Antibody interface review: a Flavobacteriaceae DUF2007 protein

A lysine projects from a strand of the target, a DUF2007 domain-containing protein from Flavobacteriaceae, near a hydrophobic surface where that strand meets a helix. The binder addressing this site is an antibody Fv. All structures and binding outcomes here are computed predictions, not measurements.

Target sequence: MMKEHIKIFTGTSILVNRLAYLLDQINIPSIIKDDRESGRLAGFGTFGDSSELHIFNTDLEQATNVIENFQKEIKK

Starting Fv: VH: EVQLVQSGAEVKKPGSSVKVSCKASGYTFTEHYMHWVRQAPGQGLEWIGEIDPSSGSTKYNQKFKDRATLTVDKSTSTAYMELSSLRSEDTAVYYCARGGQLIALGNMDVWGQGTLVTVSS VL: DIQMTQSPSSVSASVGDRVTITCKASQSISIWFAWYQQKPGKSPKLLIYKASNLESGVPSRFSDSGSGTDFTLTISSLQPEDFATYFCQQSSLYTSTFGGGTKVEIK

Predicted starting complex, target first:
């Protein structure tokens, strides 16, 4: 498996930062990309409330329990 | 209400192409991957591929990578699946399906109504 | 690619019966797994994803178990509305694969 960053979540800045924090607690680094980097569409882009979280694909298996618990948290 | 509404049924000749549309509403289109799945009559489900609407990045089932093309139009919140070089065995119902918000999990939480594509001479 | 072998292909059961459906993956997979229900003439519907997370509105009589290569879906007390075909799905970073389906017929 080649090492590469994968997008695991897109949501509000608050939720993305929450997931990044949870991953940091188990020493999994992540990259946050906000909509100023991706939302440059004329009149139709996302407005300041959409962020992306990326991790290395090789960390996904270790991150599984954190991701699962986060999904339960946001579905409530 | 989250909805995926697909284009109507199509009848195609072998060797031609088909392009099925899937219009999304009720959610932020770029926050969820879009998957395409087909089901031949009386058969199971077969994954064709997925597209990230935010970047246009795609992944394909190896079986389809040379014939399938997934695209999106963000301005209309519409996903497209084009399948070329059609054969009779491509006769199936083609579904679009929205991925869950945790993209890496790959589950498909909302499905379109399906588009029957019939390939016959 | 990961192949999913689903069994049985069909089962005939009575209202109130316990029904168990099995999927086997050709390779060990983590908890990247889901079950879908499809009624005749309808689109598939997500039931359970990633280690027993029930999708909203799914009755608690549906449950799953397993990990690695062997996974089961259990309907603890079959109801008339559970007549349908059930599919398992594995999802990896690069591919998604469905089982062949199990048709549940109510006697």

Numbering is sequential along each chain and follows no antibody scheme. In the starting model, the lysine, target K7, meets heavy-chain D52 and S54. CDR-H3 runs along the target strand from K7 to T10, while the light chain lies mainly against the helix. Each round edits the best design so far, called the reference.

1. When heavy-chain Y33->D and S54->N are introduced into the starting design, predicted binding improves. In CDR-H1, Y33 only grazes target K7, whereas D33 forms a salt bridge with it. In CDR-H2, N54 trades the serine's hydrogen bond to K7 for bonds to target E52 and the backbone of target S50. The lysine gains a second acidic partner and the polar network widens, though neither edit can be credited alone. Both enter the reference.

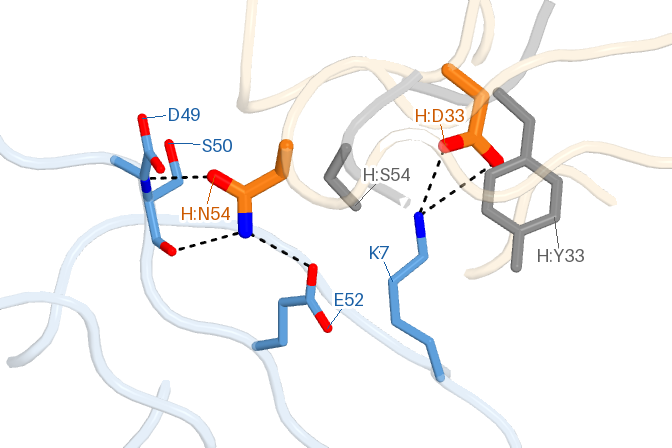
Heavy-chain Y33->D and S54->N with target K7, D49, S50 and E52, showing old side chains in gray, new ones in orange and target residues in blue. Here and below, any dashes link polar atoms that lie close in one sampled model; the text counts only contacts that most of the models share.

2. As a variant of the reference, heavy-chain N54->P is predicted to be a far weaker binder. Proline cannot replace the amide's hydrogen bonds and only brushes target K7 and E52. The pose shifts, and heavy-chain T30 also loses its bond to target S50. This suggests that position 54 needs a polar side chain, an unconstrained backbone or both. N54 stays.

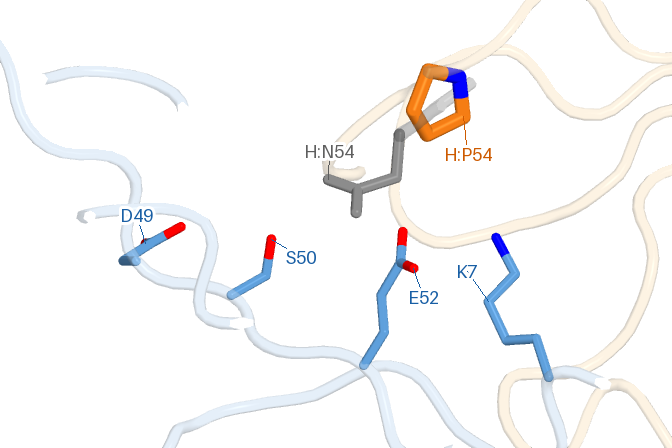
Heavy-chain N54->P with target K7, D49, S50 and E52.

3. After light-chain Y94->W, the binder is expected to show a large loss in affinity relative to the reference. There, this CDR-L3 tyrosine hydrogen-bonds to target E4. Tryptophan is bulkier and lacks the hydroxyl, but the variant cannot be placed reliably on the target, so its contacts offer no explanation. Y94 stays.

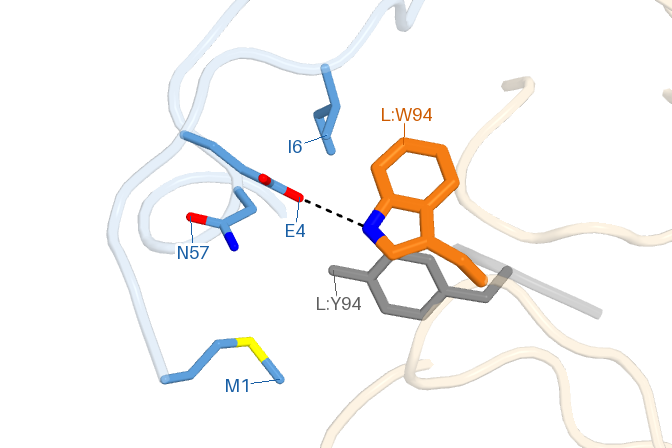
Light-chain Y94->W with target M1, E4, I6 and N57.

4. Light-chain S91->G likely makes the Fv a tighter binder than the reference. Neither residue at this CDR-L3 position keeps a consistent contact with the target. Elsewhere, heavy-chain L102 regains packing against target F70 that was lost in round 1. The benefit may be indirect, with glycine allowing the neighboring loops to settle differently. G91 is carried forward.

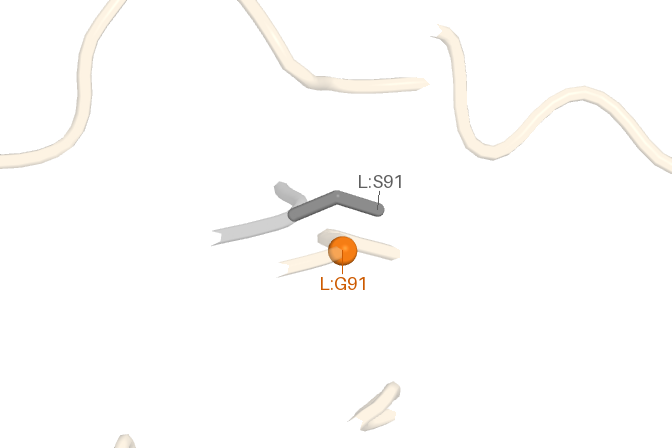
Light-chain S91->G, with no target residue close enough to draw.

5. One would expect the heavy-chain L102->P variant to bind far more weakly than the reference. This CDR-H3 leucine spans strand and helix, touching target F9, I67, F70 and Q71; proline keeps only I67. The pose moves, and the backbone hydrogen bonds from heavy-chain Q101 to target T10 and heavy-chain I103 to target I8 disappear. Proline seems to cost both hydrophobic reach and the loop's alignment with the strand. L102 stays.

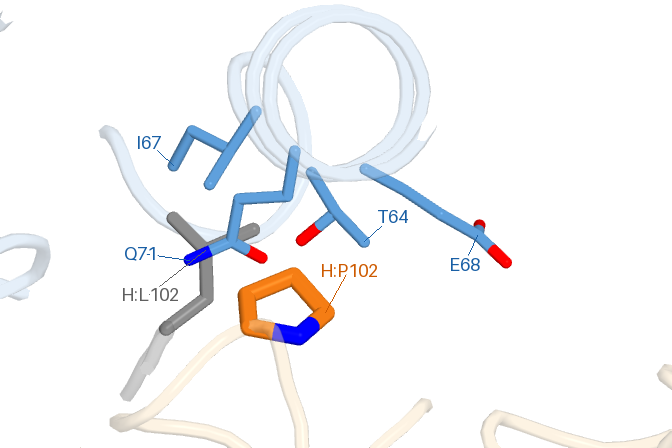
Heavy-chain L102->P, with the old binder laid onto the new pose, beside target T64, I67, E68 and Q71.

6. With heavy-chain S55->H and light-chain Y49->D on the binder, predicted affinity decreases relative to the reference. In CDR-H2, H55 packs against and hydrogen-bonds to target E52, which serine hardly reaches. In the framework, D49 replaces a hydrogen bond to target K75 with a salt bridge and also bonds to target Q71. However, the pose shifts, and heavy-chain N54 loses contact with target T10 and the S50 backbone. Those losses may outweigh the local gains, but the edits cannot be judged separately. Neither is kept.

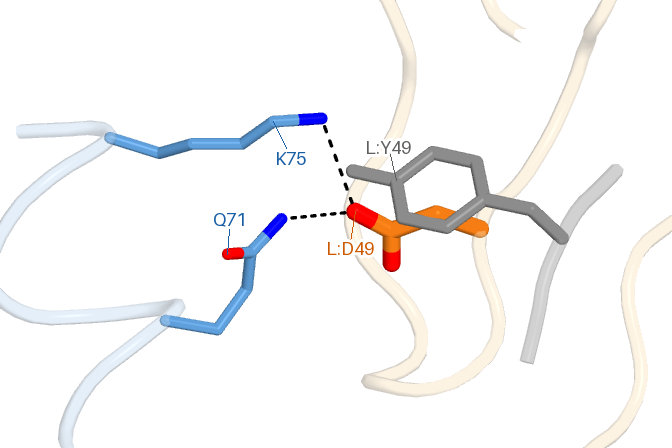
Light-chain Y49->D with target Q71 and K75.

7. When heavy-chain D52->L is introduced into the reference, modelled binding is greatly weakened. This CDR-H2 aspartate forms a salt bridge with target K7, despite lying near the like charge of target E52. Leucine removes that repulsion but can only pack against the lysine. Heavy-chain N54 also loses its bond to the target S50 backbone, and new contacts elsewhere do not compensate. The charge pair appears worth more than the repulsion costs, and D52 stays.

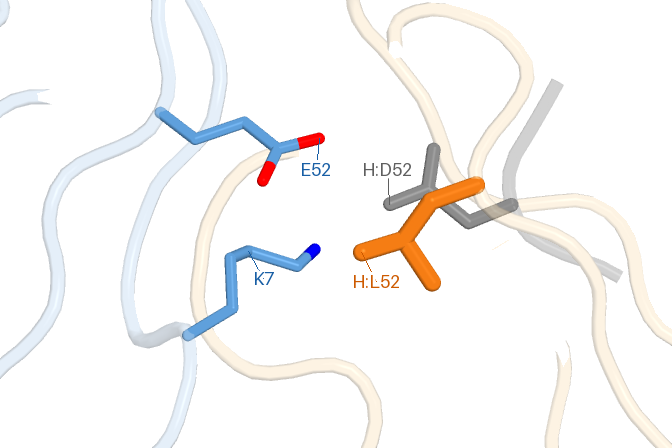
Heavy-chain D52->L with target K7 and E52.

8. As a variant of the reference, heavy-chain E31->G is a weaker predicted binder. The CDR-H1 glutamate rests against target G11, while glycine instead makes a backbone hydrogen bond to target T10. The Fv repositions, and heavy-chain T30 and N54 lose hydrogen bonds to target S50. The side chain may help hold the pose that supports those bonds. E31 stays.

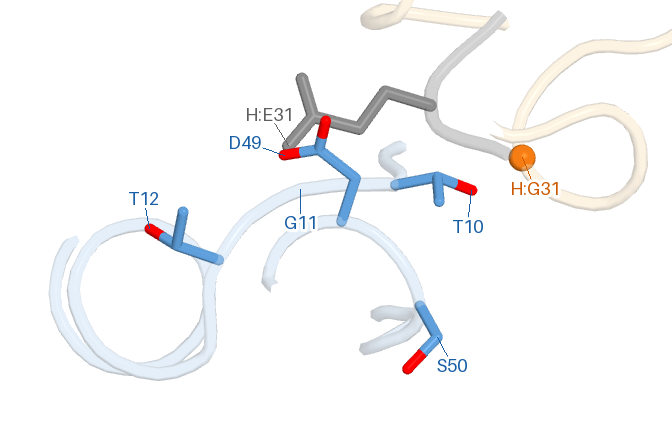
Heavy-chain E31->G with target T10, G11, T12, D49 and S50.

9. After heavy-chain N107->G, the binder shows a computed gain in affinity over the reference. Neither residue at this CDR-H3 position engages the target steadily, and the contacts do not explain the gain. Glycine permits backbone angles that may suit the bound loop. G107 joins the reference.

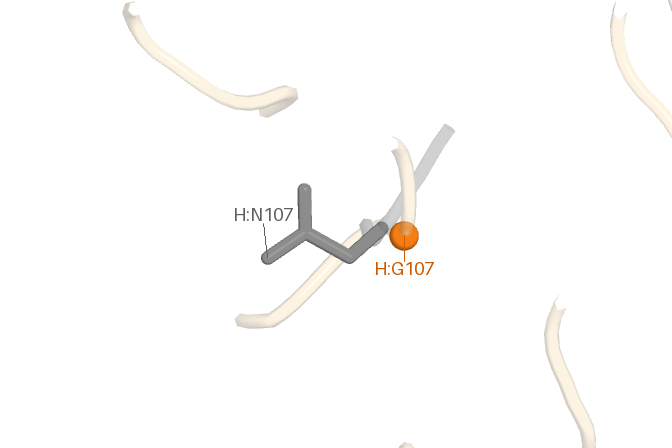
Heavy-chain N107->G, with no target residue near enough to show.

10. Light-chain Y94->P likely makes the Fv a looser binder than the reference. The hydrogen bond to target E4 goes, and proline finds no lasting contact in its place. Heavy-chain Q101 also loses its backbone pairing with target T10, although other contacts appear. Together with round 3, this suggests that tyrosine's reach and hydroxyl suit the position. Y94 stays.

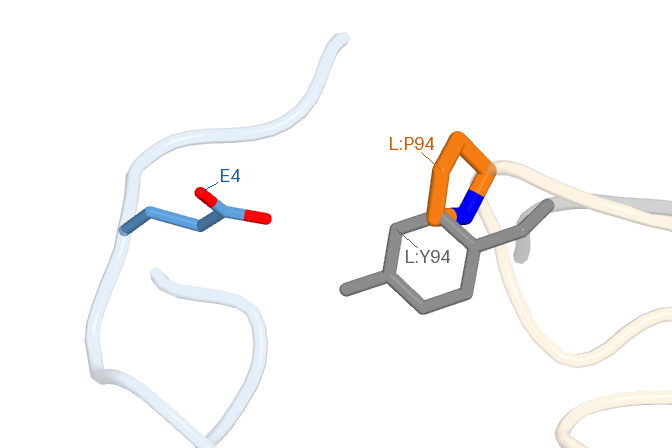
Light-chain Y94->P with target E4.

11. One would expect the heavy-chain I103->P variant to bind more tightly than the reference. Isoleucine packs against target I8 and pairs with its backbone. Proline, which has no backbone NH, keeps the packing without the hydrogen bond. Light-chain A51 and Y94 gain packing against target E68 and E4, respectively. The ring may hold CDR-H3 near its bound shape, repaying the lost bond. P103 is carried forward.

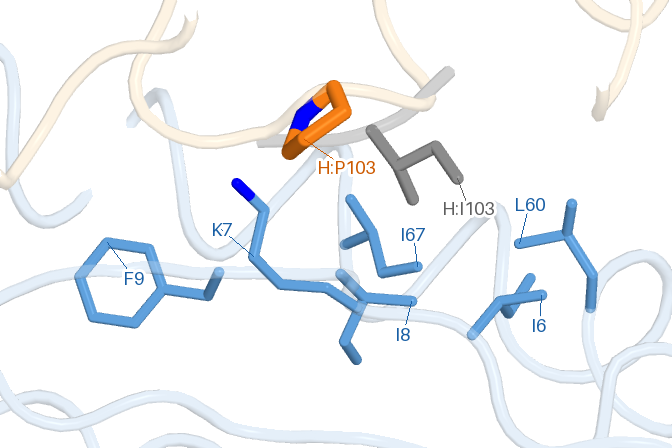
Heavy-chain I103->P with target I6, K7, I8, F9, L60 and I67.

12. With heavy-chain L102->T on the binder, computed affinity falls below that of the reference. Threonine still touches target F9, I67 and Q71 and adds a hydrogen bond to Q71, but it no longer reaches target F70. As with proline, a shorter side chain seems to fill this hydrophobic surface less well. L102 stays.

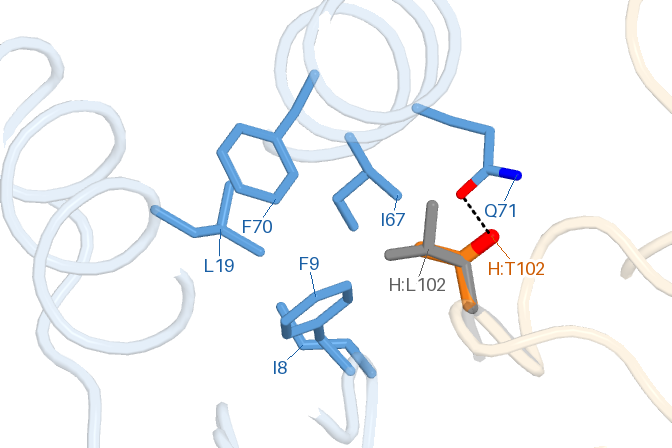
Heavy-chain L102->T with target I8, F9, L19, I67, F70 and Q71.

13. When heavy-chain A104->M is introduced into the reference, predicted binding is essentially unchanged. The CDR-H3 alanine only skims target L60, whereas methionine packs against target L60, T64 and I67. Meanwhile, heavy-chain L105 loses its packing against target I67 and E68, so the added contact may simply replace its neighbor's. A104 stays.

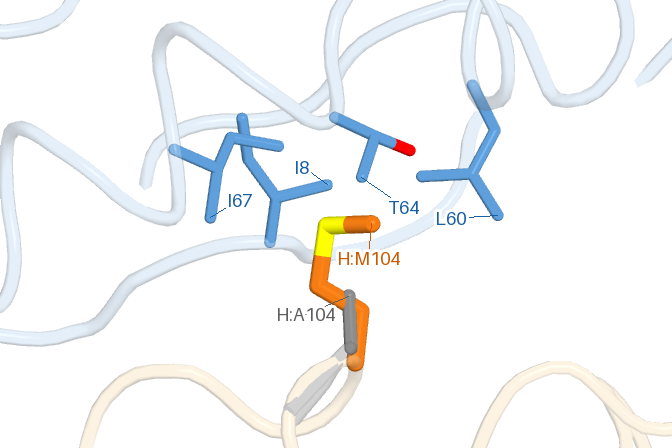
Heavy-chain A104->M with target I8, L60, T64 and I67.

14. As a variant of the reference, heavy-chain A104->Q is predicted to be about as effective a binder. Glutamine extends beyond alanine to pack against target I8, L60 and I67 and hydrogen-bond to the I8 backbone. The cost of ordering and desolvating a long side chain may cancel the benefit. The position appears tolerant, and A104 stays.

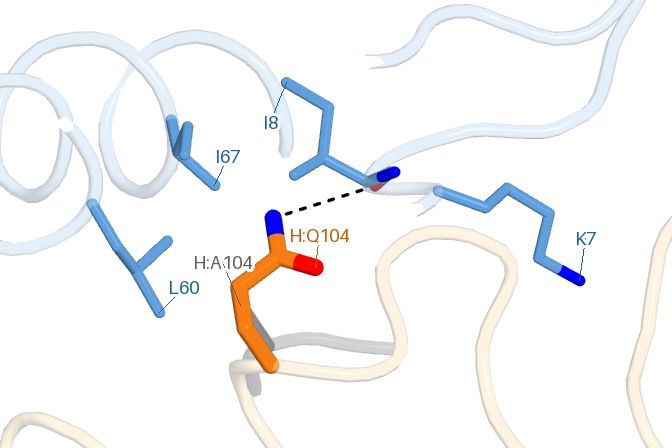
Heavy-chain A104->Q with target K7, I8, L60 and I67.

15. After heavy-chain P103->Y, the binder is expected to lose affinity relative to the reference. Where proline touches only target I8, tyrosine packs along target K7 through T10, restores the I8 backbone bond and hydrogen-bonds to T10. These added contacts do not explain the loss. Since isoleucine also makes the backbone bond and also trails proline, loop constraint is plausibly worth more here. P103 stays.

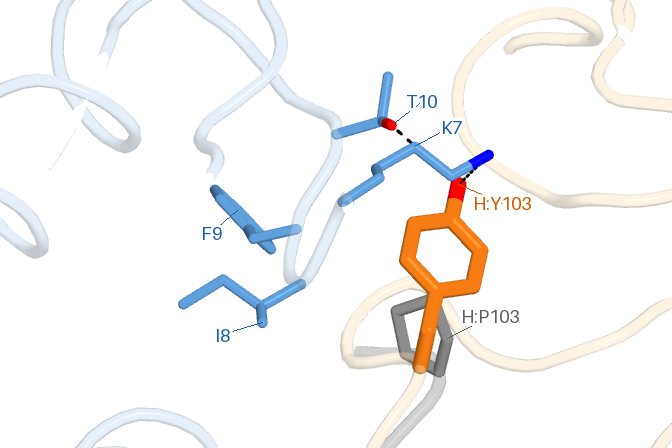
Heavy-chain P103->Y with target K7, I8, F9 and T10.

The best design is the reference from round 11, carrying heavy-chain Y33->D, S54->N, I103->P and N107->G with light-chain S91->G. It is predicted to bind far better than the starting Fv, and its interface is modelled with confidence.

Final Fv: VH: EVQLVQSGAEVKKPGSSVKVSCKASGYTFTEHDMHWVRQAPGQGLEWIGEIDPNSGSTKYNQKFKDRATLTVDKSTSTAYMELSSLRSEDTAVYYCARGGQLPALGGMDVWGQGTLVTVSS VL: DIQMTQSPSSVSASVGDRVTITCKASQSISIWFAWYQQKPGKSPKLLIYKASNLESGVPSRFSDSGSGTDFTLTISSLQPEDFATYFCQQGSLYTSTFGGGTKVEIK

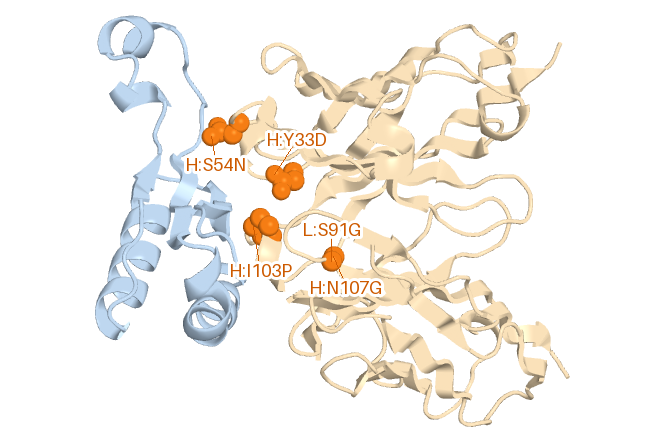
The whole final complex, with the target in pale blue, the binder in pale orange and side chains that differ from the start as orange spheres.

For this target, the predictions favor a charged anchor beside a hydrophobic one. Acidic side chains at heavy-chain 33 and 52 pair with target K7, and heavy-chain N54 and T30 supply hydrogen bonds around target S50, with heavy-chain E31 resting on target G11. Heavy-chain 102 is best served by a hydrophobic side chain with leucine's reach, bridging target F9 and the helix. On the light chain, tyrosine is preferred at 94, facing target E4.

The predictions also favor edits that probably act through loop shape: proline at heavy-chain 103, and glycine at heavy-chain 107 and light-chain 91. These preferences are specific to position, since proline at heavy-chain 54 or 102 or light-chain 94, and glycine at heavy-chain 31, all lower predicted affinity. Avoid removing the charge at heavy-chain 52, shortening heavy-chain 102 or enlarging light-chain 94. Extra contacts alone are a poor guide, as longer side chains at heavy-chain 104 bring no predicted gain and tyrosine at heavy-chain 103 brings a predicted loss.